Engineer: A phenylalanine stands out at this site, on a strand of the target, the probable endolytic peptidoglycan transglycosylase RlpA from Bacteroidota. Our binder is a nanobody, numbered sequentially rather than by an antibody scheme.

The target sequence is MTRLLQLTIFFLIISTGFSFAQKQGNASYYSHRLKGRHTSDGGKYHPDSMTCAHRTYPLGTILRVRNPKNSKQVFVRVTDRGPHQRRLMIDLSYSAAKQLEIIGAGIALVEVTRLDSMPLSIPTPIYSPLPILRVSKVDVNKTLQPAS

The starting nanobody is QVQLVESGGGSVQAGGSLRLSCAASGTTHLFQLMGWFRQAPGKEREGVAALKPKTGKKYYADSVKGRFTVSLDNAKNTVYLQMNSLKPEDTALYYCAASLQVTVKVLRARYYLYWGQGTQVTVSA

In silico complex, binder last:
């Protein structure tokens, strides 16, 4: 009893911690008609780019988006605001939606995790330089997007 | 956070060699592709070479096959581009890039999420 209860509590703690970092919601994707339309980050939408719209995550945030039905995942940058429909959590670029295999469904449930909230398991030197600042994320966002 | 810093660019005569370096830092263990791209004035950015860090599989544009070699030093988190038999047509700003996913067309720039600021390579006739 006691050891089984301890294992149950430990499993629940790990599960809830993982659930805290992950959000579920409906994904849709951009219409091809929106190619070249200005996005909230000052760029333009391109269907081949690995990007998304989200209402609240900071622009430039990298998200892992997972399709639980097929276990496929993509990493996308938040470049735009929306979707405005509250039943939708995220709008994906066409290429991101295609890799998740959700084009045919049109709308699909996905799991979203901020990359910066995922556990790090990097083999680094004893002292990691602190070159990756929030300000560097802004500069990296400028350098991380291909020229359109 | 991820940074990619290129170095090793410069000017050489046709037939010469250069070695470009790209030092990567941050969450580099998530990279599924690392690659080199180039952009000449007035032209679109084009893929040059890429590799998969986990398997070592390498990819080259037809225009550079046999002349350029991409490699990775995992201990230094540094990807290299050895450029031999350089031609004036190789003159461009060279960028290092990384992707968090593998795509069918690994040399397509729009699939890459992380980019360096570039290093200039100039090849004189």
């Amino acid at each position: 009893m006691t050891r089984l209860l301890q294992l149950t509590i430990f499993f629940l703690i790990i599960s809830t911690g993982f659930s805290f970092a992950q959000k579920q919601g409906n994904a849709s994707y951009y219409s091809h008609r929106l190619k070249g339309r200005h996005t909230s980050d000052g760029g333009k939408y391109h269907p081949d780019s690995m990007t998304c719209a989200h209402r609240t995550y900071p622009l430039g945030t990298i998200l892992r988006v997972r399709n639980p039905k097929n276990s496929k995942q993509v990493f996308v940058r938040v470049t735009d605001r929306g979707p405005h429909q509250r039943r939708l959590m995220i709008d994906l670029s066409y290429s991101a939606a295609k890799q998740l295999e959700i084009i045919g469904a049109g709308i699909a449930l996905v799991e979203v995790t901020r990359l910066d909230s995922m556990p790090l398991s990097i083999p680094t030197p004893i002292y990691s330089p602190l070159p990756i600042l929030r300000v560097s994320k802004v500069d990296v966002n400028k350098t991380l997007q291909p020229a359109s | 956070q991820v940074q990619l810093v290129e170095s090793g660019g410069g000017s050489v005569q046709a037939g010469g060699s250069l070695r470009l370096s790209c030092a990567a830092s941050g969450t580099t263990h998530l990279f599924q592709l690392m690659g080199w791209f180039r952009q000449a004035p007035g032209k679109e950015r084009e893929g040059v070479a890429a590799l998969k860090p986990k398997t070592g599989k390498k990819y080259y544009a037809d225009s550079v096959k046999g002349r350029f070699t991409v490699s990775l030093d995992n201990a230094k988190n540094t990807v290299y581009l050895q450029m031999n038999s350089l031609k004036p047509e190789d003159t461009a700003l060279y960028y290092c890039a990384a992707s968090l996913q593998v795509t069918v067309k690994v040399l397509r720039a729009r699939y890459y999420l992380y980019w360096g600021q570039g290093t200039q390579v100039t090849v004189s006739a």

Analyst: That residue is target Phe75, met by Leu100, Gln101 and Leu113 of the binder's CDR3 loop. The same loop reaches target His46, Asp48, Met50 and Arg77. All structures and effects here are model predictions, untested by experiment.

Engineer: What happens with Leu30Trp in CDR1, plus Leu113Trp and Tyr114Ile in CDR3?

Analyst: Predicted affinity is far lower, and no reliable complex emerges. The original residues meet target Leu115, Phe75 and Leu144, respectively. The tryptophans may be too bulky, but the replacements cannot be judged separately. The starting design remains the parent, the best so far.

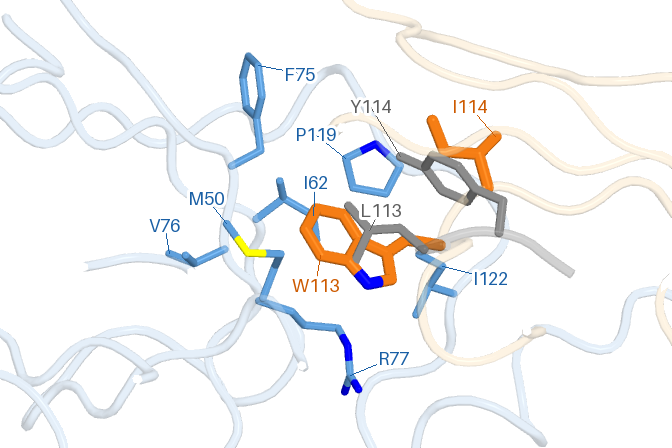
Leu113Trp and Tyr114Ile near target Phe75 and Arg77, with old side chains gray, new ones orange and target residues blue. In every panel, a dashed line is a polar contact in that particular model; the text counts only contacts that most of the models share.

Engineer: And Thr27Leu, His29Tyr and Arg110Lys?

Analyst: This variant is predicted to be strongly deleterious, with no dependable binding geometry. In the parent, Thr27 rests against target Leu120, His29 grazes it, and Arg110 hydrogen-bonds to target His46. Lysine keeps arginine's charge but lacks its flat guanidinium group, which might matter.

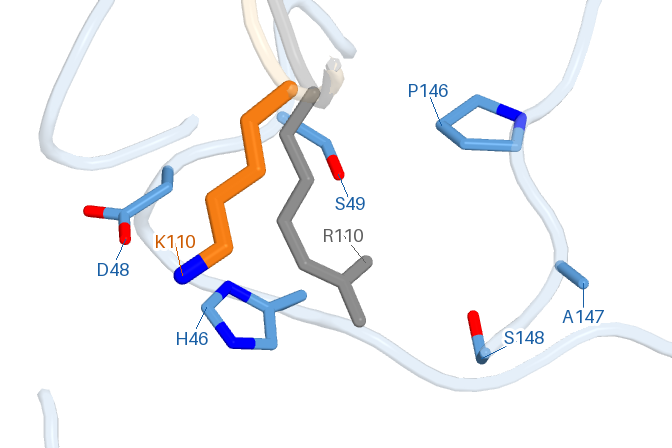
Arg110Lys overlaid on the parent's pose, near target His46 and Asp48.

Engineer: What about Gln101Met with Arg110Gly?

Analyst: Predicted affinity is much lower, and the placement is uncertain. Methionine cannot reproduce a side-chain hydrogen bond like Gln101's to the target Phe75 backbone, and glycine leaves no side chain for target His46. Either loss could contribute.

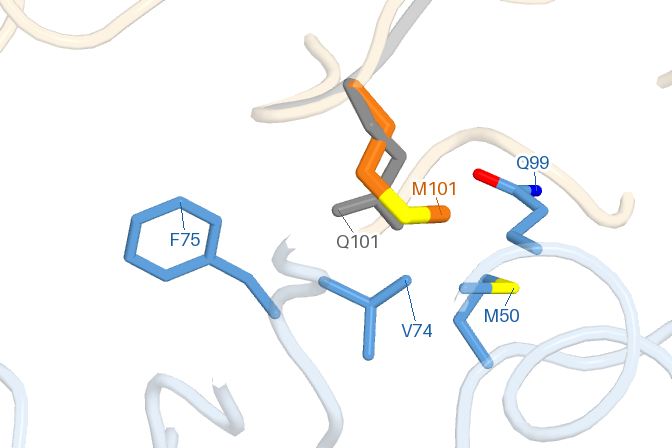
Gln101Met overlaid on the parent's pose, near target Met50 and Phe75.

Engineer: How does Arg110Tyr fare?

Analyst: It is predicted to be beneficial and becomes the parent. Tyrosine lies against target His46 and Asp48, as arginine does, but without the hydrogen bond. The binder moves somewhat, and its Leu30 leaves target Leu115. I infer that a broad ring suits this loop better than a flexible, charged chain.

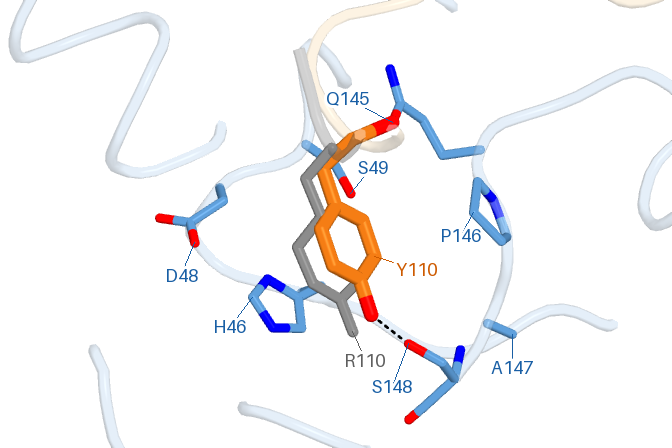
Arg110Tyr beside target His46, Asp48 and Ser49.

Engineer: Suppose we combine Tyr110Arg, Tyr111Thr and Tyr112Val.

Analyst: Predicted affinity is far lower, with the binder docked differently. Arg110 meets target His46 and Ser49, while Thr111 gives up tyrosine's contact with target Met50 and only brushes Asp48. Val112 skims target Arg77, where tyrosine has no steady partner. Losing aromatic surface at 110 and 111 plausibly hurts.

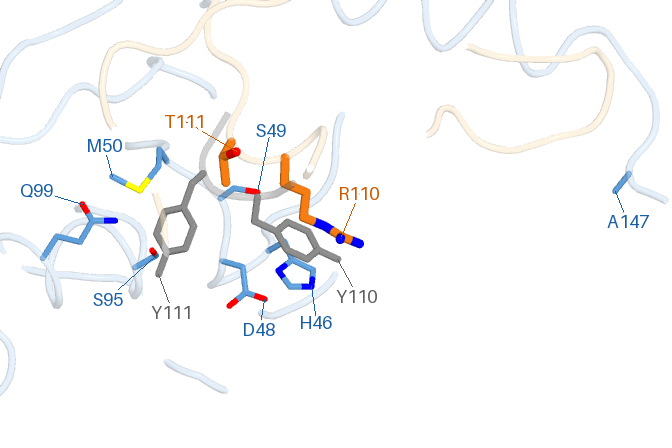
Tyr110Arg and Tyr111Thr near target His46, Asp48 and Met50.

Engineer: What does Leu100Phe do?

Analyst: It is predicted to be deleterious. Phenylalanine keeps leucine's contact with target Phe75 and also reaches target Leu115, with some movement of the binder. The added contact does not explain the decline.

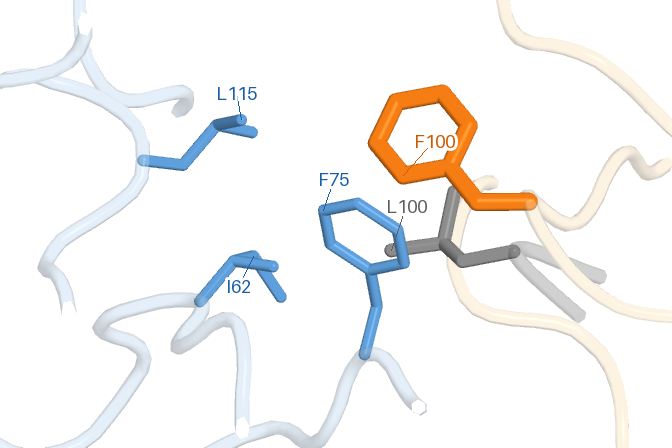
Leu100Phe near target Phe75 and Leu115.

Engineer: And Leu113Trp by itself?

Analyst: Predicted affinity is much lower, with no trustworthy complex. Leu113 nestles against target Met50 and Phe75 while its backbone hydrogen-bonds to target Arg77. A large indole ring probably cannot fit that arrangement, and this could suffice to explain the first variant.

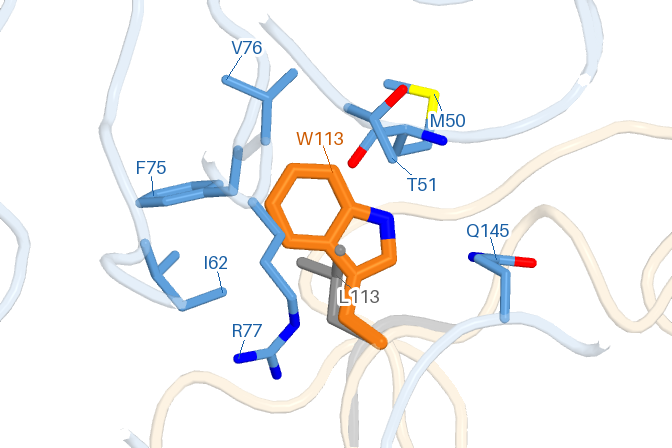
Leu113Trp overlaid on the parent's pose, near target Met50, Phe75 and Arg77.

Engineer: What about Gln101Asn and Val102Ala?

Analyst: The pair is predicted to be neutral, so the parent stays. The shorter amide still touches target Met50 and Phe75 and keeps the hydrogen bond to the Phe75 backbone, as the binder adjusts. Alanine loses only valine's faint contact with target Gln99.

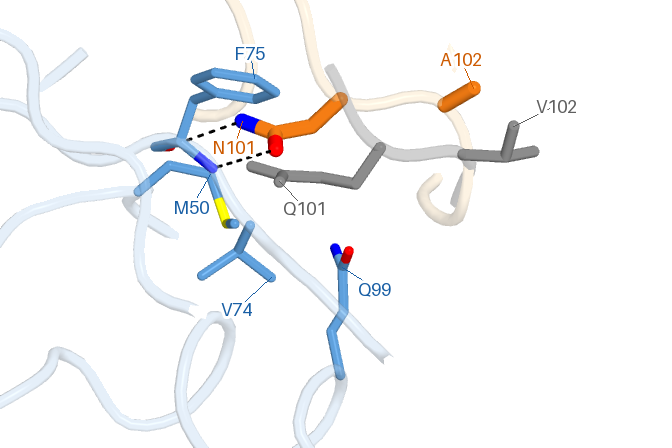
Gln101Asn and Val102Ala near target Met50, Phe75 and Gln99.

Engineer: Take Gly26Met, Tyr110Gln and Leu113Glu together.

Analyst: They are predicted to be strongly deleterious, leaving the binding mode unresolved. Gly26 has no steady partner to lose. Glutamine removes the ring beside target His46, and glutamate puts a charge where leucine meets nonpolar target Met50 and Phe75, both plausible costs.

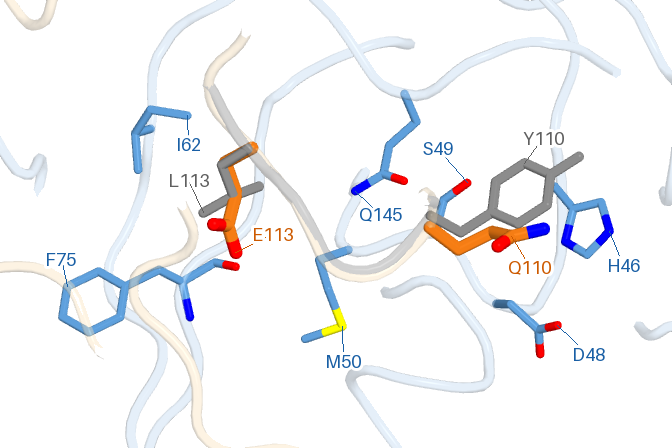
Tyr110Gln and Leu113Glu overlaid on the parent's pose, near target His46, Met50 and Phe75.

Engineer: How about Phe31Ile in CDR1 with Pro53Thr in CDR2?

Analyst: Predicted affinity is higher, and both carry forward into the new parent. Neither position steadily touches the target before or after, so contacts offer no explanation. The binder repositions somewhat, perhaps because its loops settle differently.

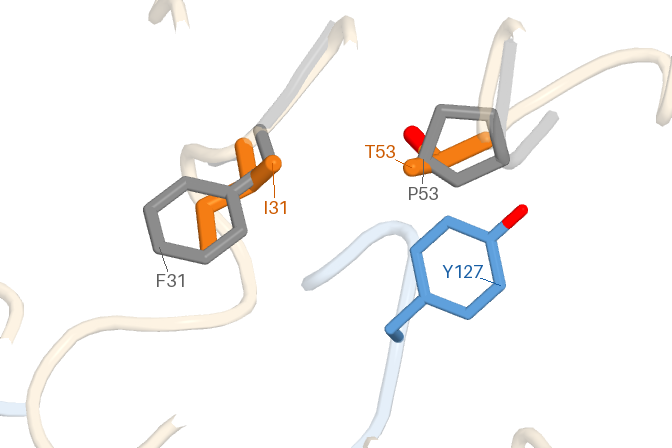
Phe31Ile and Pro53Thr, with the old binder overlaid on the new pose and target Tyr127 shown.

Engineer: What comes of His29Tyr with Leu100Phe?

Analyst: This combination is predicted to be neutral and is not kept. Position 29 stays off the target, while Phe100 again adds target Leu115 to Phe75. With a shift in position, binder Leu30 reaches target Phe75 and binder Lys105 forms a salt bridge with target Asp48, for no net gain.

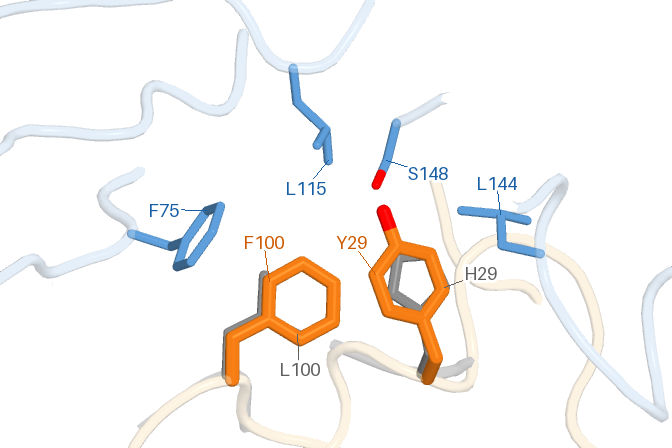
His29Tyr and Leu100Phe near target Phe75, Leu115 and Leu144, with the old binder overlaid on the new pose.

Engineer: And Arg108Asn, Tyr110Thr and Tyr111Leu?

Analyst: Predicted affinity is far lower. Position 108 loses its salt bridge to target Asp48, and Leu111 only grazes target Met50. Thr110 hydrogen-bonds to the target Asp48 backbone and still touches Ser49, but leaves His46. Smaller side chains may cover this loop poorly, though none is isolated here.

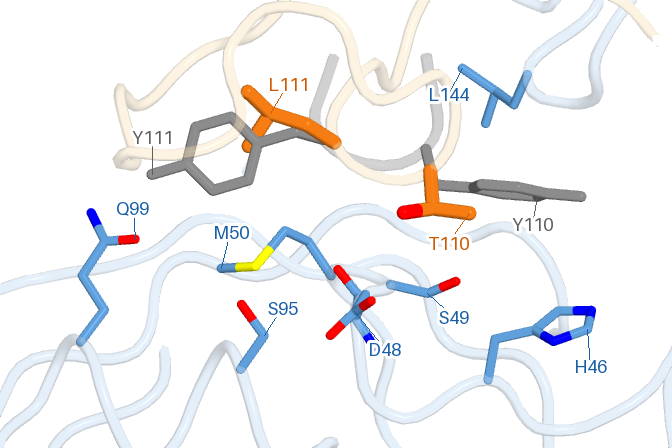
Tyr110Thr and Tyr111Leu near target His46, Asp48 and Met50.

Engineer: What about Thr103Ser with Leu113Tyr?

Analyst: The pair is predicted to be strongly deleterious. Position 103 has no steady contact either way. Tyr113 adds target Met50 and Ile62 and hydrogen-bonds to the Phe75 backbone, but leucine's backbone bond to target Arg77 disappears. The ring may displace this stretch of CDR3.

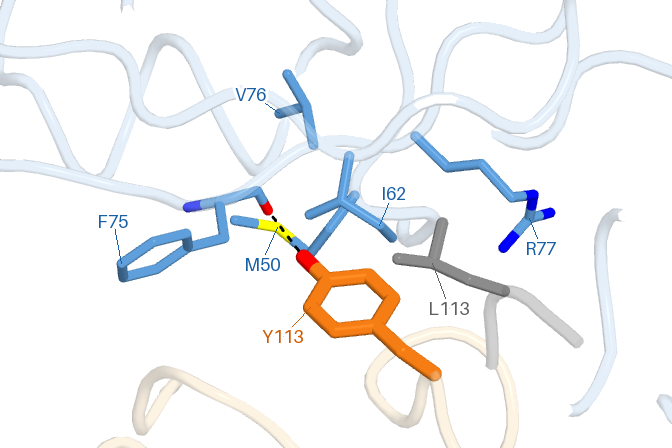
Leu113Tyr among target Met50, Ile62, Phe75 and Arg77.

Engineer: Consider His29Tyr, Val102Ala and Arg108Asn.

Analyst: Together they are predicted to be beneficial, and this variant becomes the parent. Tyr29 lies against target Thr143 and Leu144, where histidine has no steady contact. Ala102 loses a backbone hydrogen bond to target Gln99, and Asn108 trades the salt bridge with target Asp48 for a hydrogen bond. As the binder shifts, its Leu30 gains target Phe75 and its Leu113 gains Met50. Broader packing may help, but each replacement also appears in variants without a gain, so none earns sole credit.

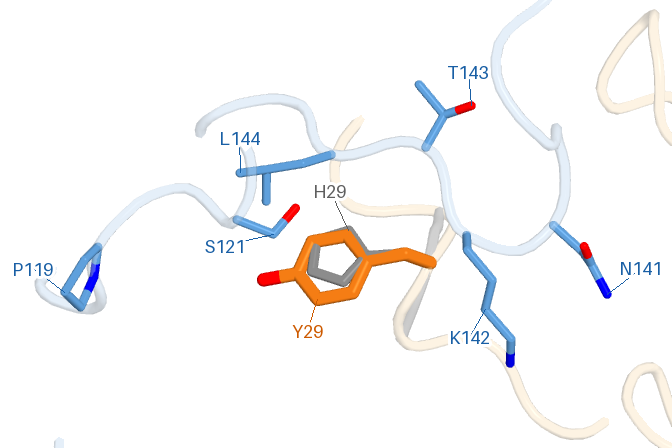
His29Tyr near target Thr143 and Leu144, with the old binder overlaid on the new pose.

Engineer: How do Tyr110Leu and Leu113Ile fare?

Analyst: Predicted affinity is much lower, and the binder docks differently. Leu110 still meets target His46 and Asp48. Ile113 keeps target Phe75 and the Arg77 bond but loses Met50. With contacts so similar, shape may matter: leucine lacks a flat ring, and isoleucine branches closer to the backbone.

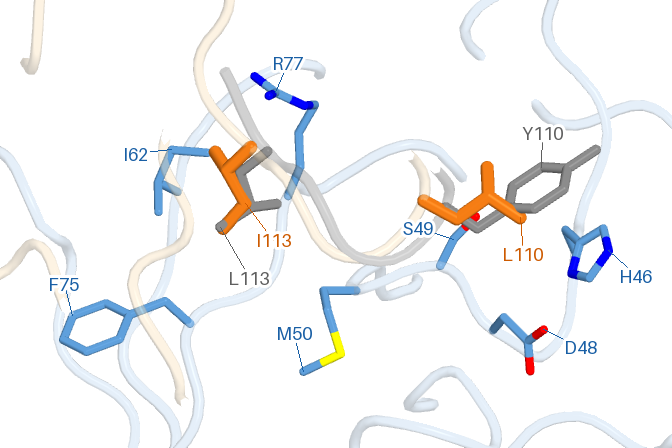
Tyr110Leu and Leu113Ile near target His46, Asp48, Met50 and Phe75.

Engineer: And Thr103Ser alone?

Analyst: It is predicted to be neutral, and the parent stays. Neither residue steadily contacts the target, although binder Leu30 slips off target Phe75. That points to Leu113Tyr as the likelier cause of the earlier pair's decline, albeit in a different parent.

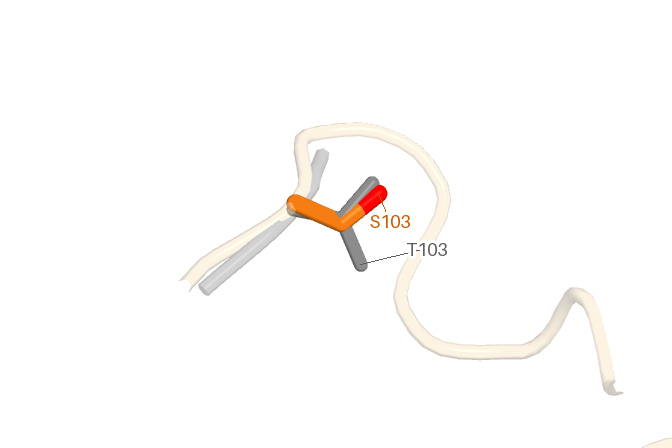
Thr103Ser, with no target residue close enough to draw.

Engineer: What about Gly26Thr, Ala102Val and Tyr114Trp?

Analyst: Predicted affinity is lower. Position 26 loses a faint contact with target Thr143, and position 102 still just brushes target Gln99. Trp114 presses against target Ile62 and Leu115, which tyrosine only skims. The binder docks differently, so that closer contact may cost fit elsewhere.

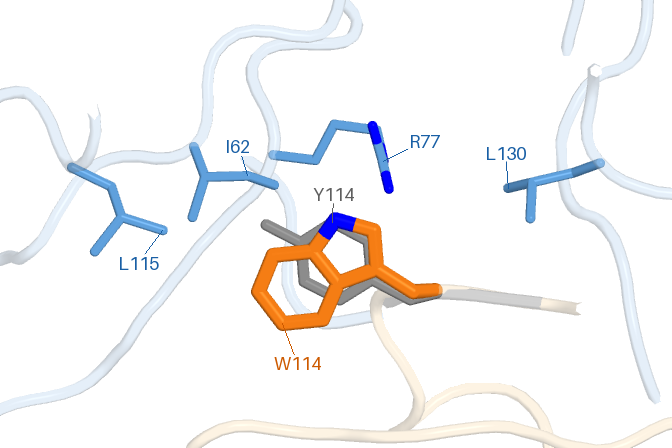
Tyr114Trp near target Ile62, Arg77 and Leu115, with the old binder overlaid on the new pose.

Engineer: What does Ala109Lys do?

Analyst: It is predicted to be neutral and is not kept. The binder takes a different position, but neither side chain steadily touches the target, so the added charge apparently finds no partner.

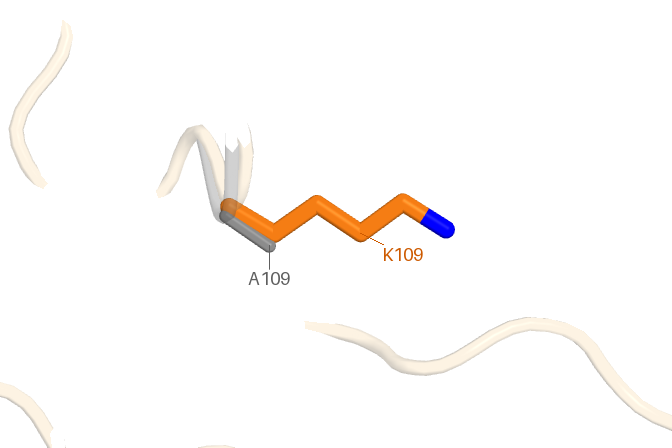
Ala109Lys, with the old binder overlaid on the new pose and no target residue close enough to draw.

Engineer: Which design is best overall?

Analyst: The one carrying His29Tyr, Phe31Ile, Pro53Thr, Val102Ala, Arg108Asn and Arg110Tyr. Its predicted affinity is far higher than the starting design's, and its interface is modelled with confidence.

Its sequence is QVQLVESGGGSVQAGGSLRLSCAASGTTYLIQLMGWFRQAPGKEREGVAALKTKTGKKYYADSVKGRFTVSLDNAKNTVYLQMNSLKPEDTALYYCAASLQATVKVLNAYYYLYWGQGTQVTVSA

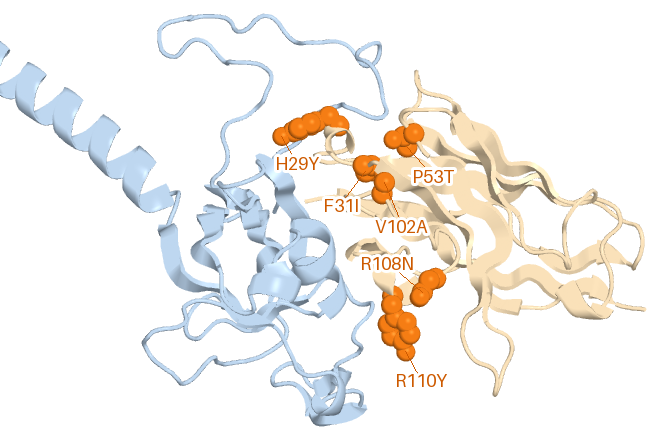
The final complex, with the target pale blue, the binder pale orange and side chains that differ from the start as orange spheres.

Engineer: So what does this target want from a binder?

Analyst: The predictions favor leucines at binder positions 30, 100 and 113 around target Phe75, with the backbone of 113 bonded to target Arg77. They favor an amide at 101 for the Phe75 backbone, and tyrosines at 110 and 111 over target His46, Asp48 and Met50. Asn108 beside target Asp48 and Tyr29 against target Thr143 and Leu144 have support only in combination, as do Ile31 and Thr53.

They argue against bulky rings at 113 and against giving up the aromatic rings at 110 and 111, though much of that evidence comes from combined replacements. Larger side chains at 100 or 114 add contact without a predicted gain, so fit appears to matter more than size.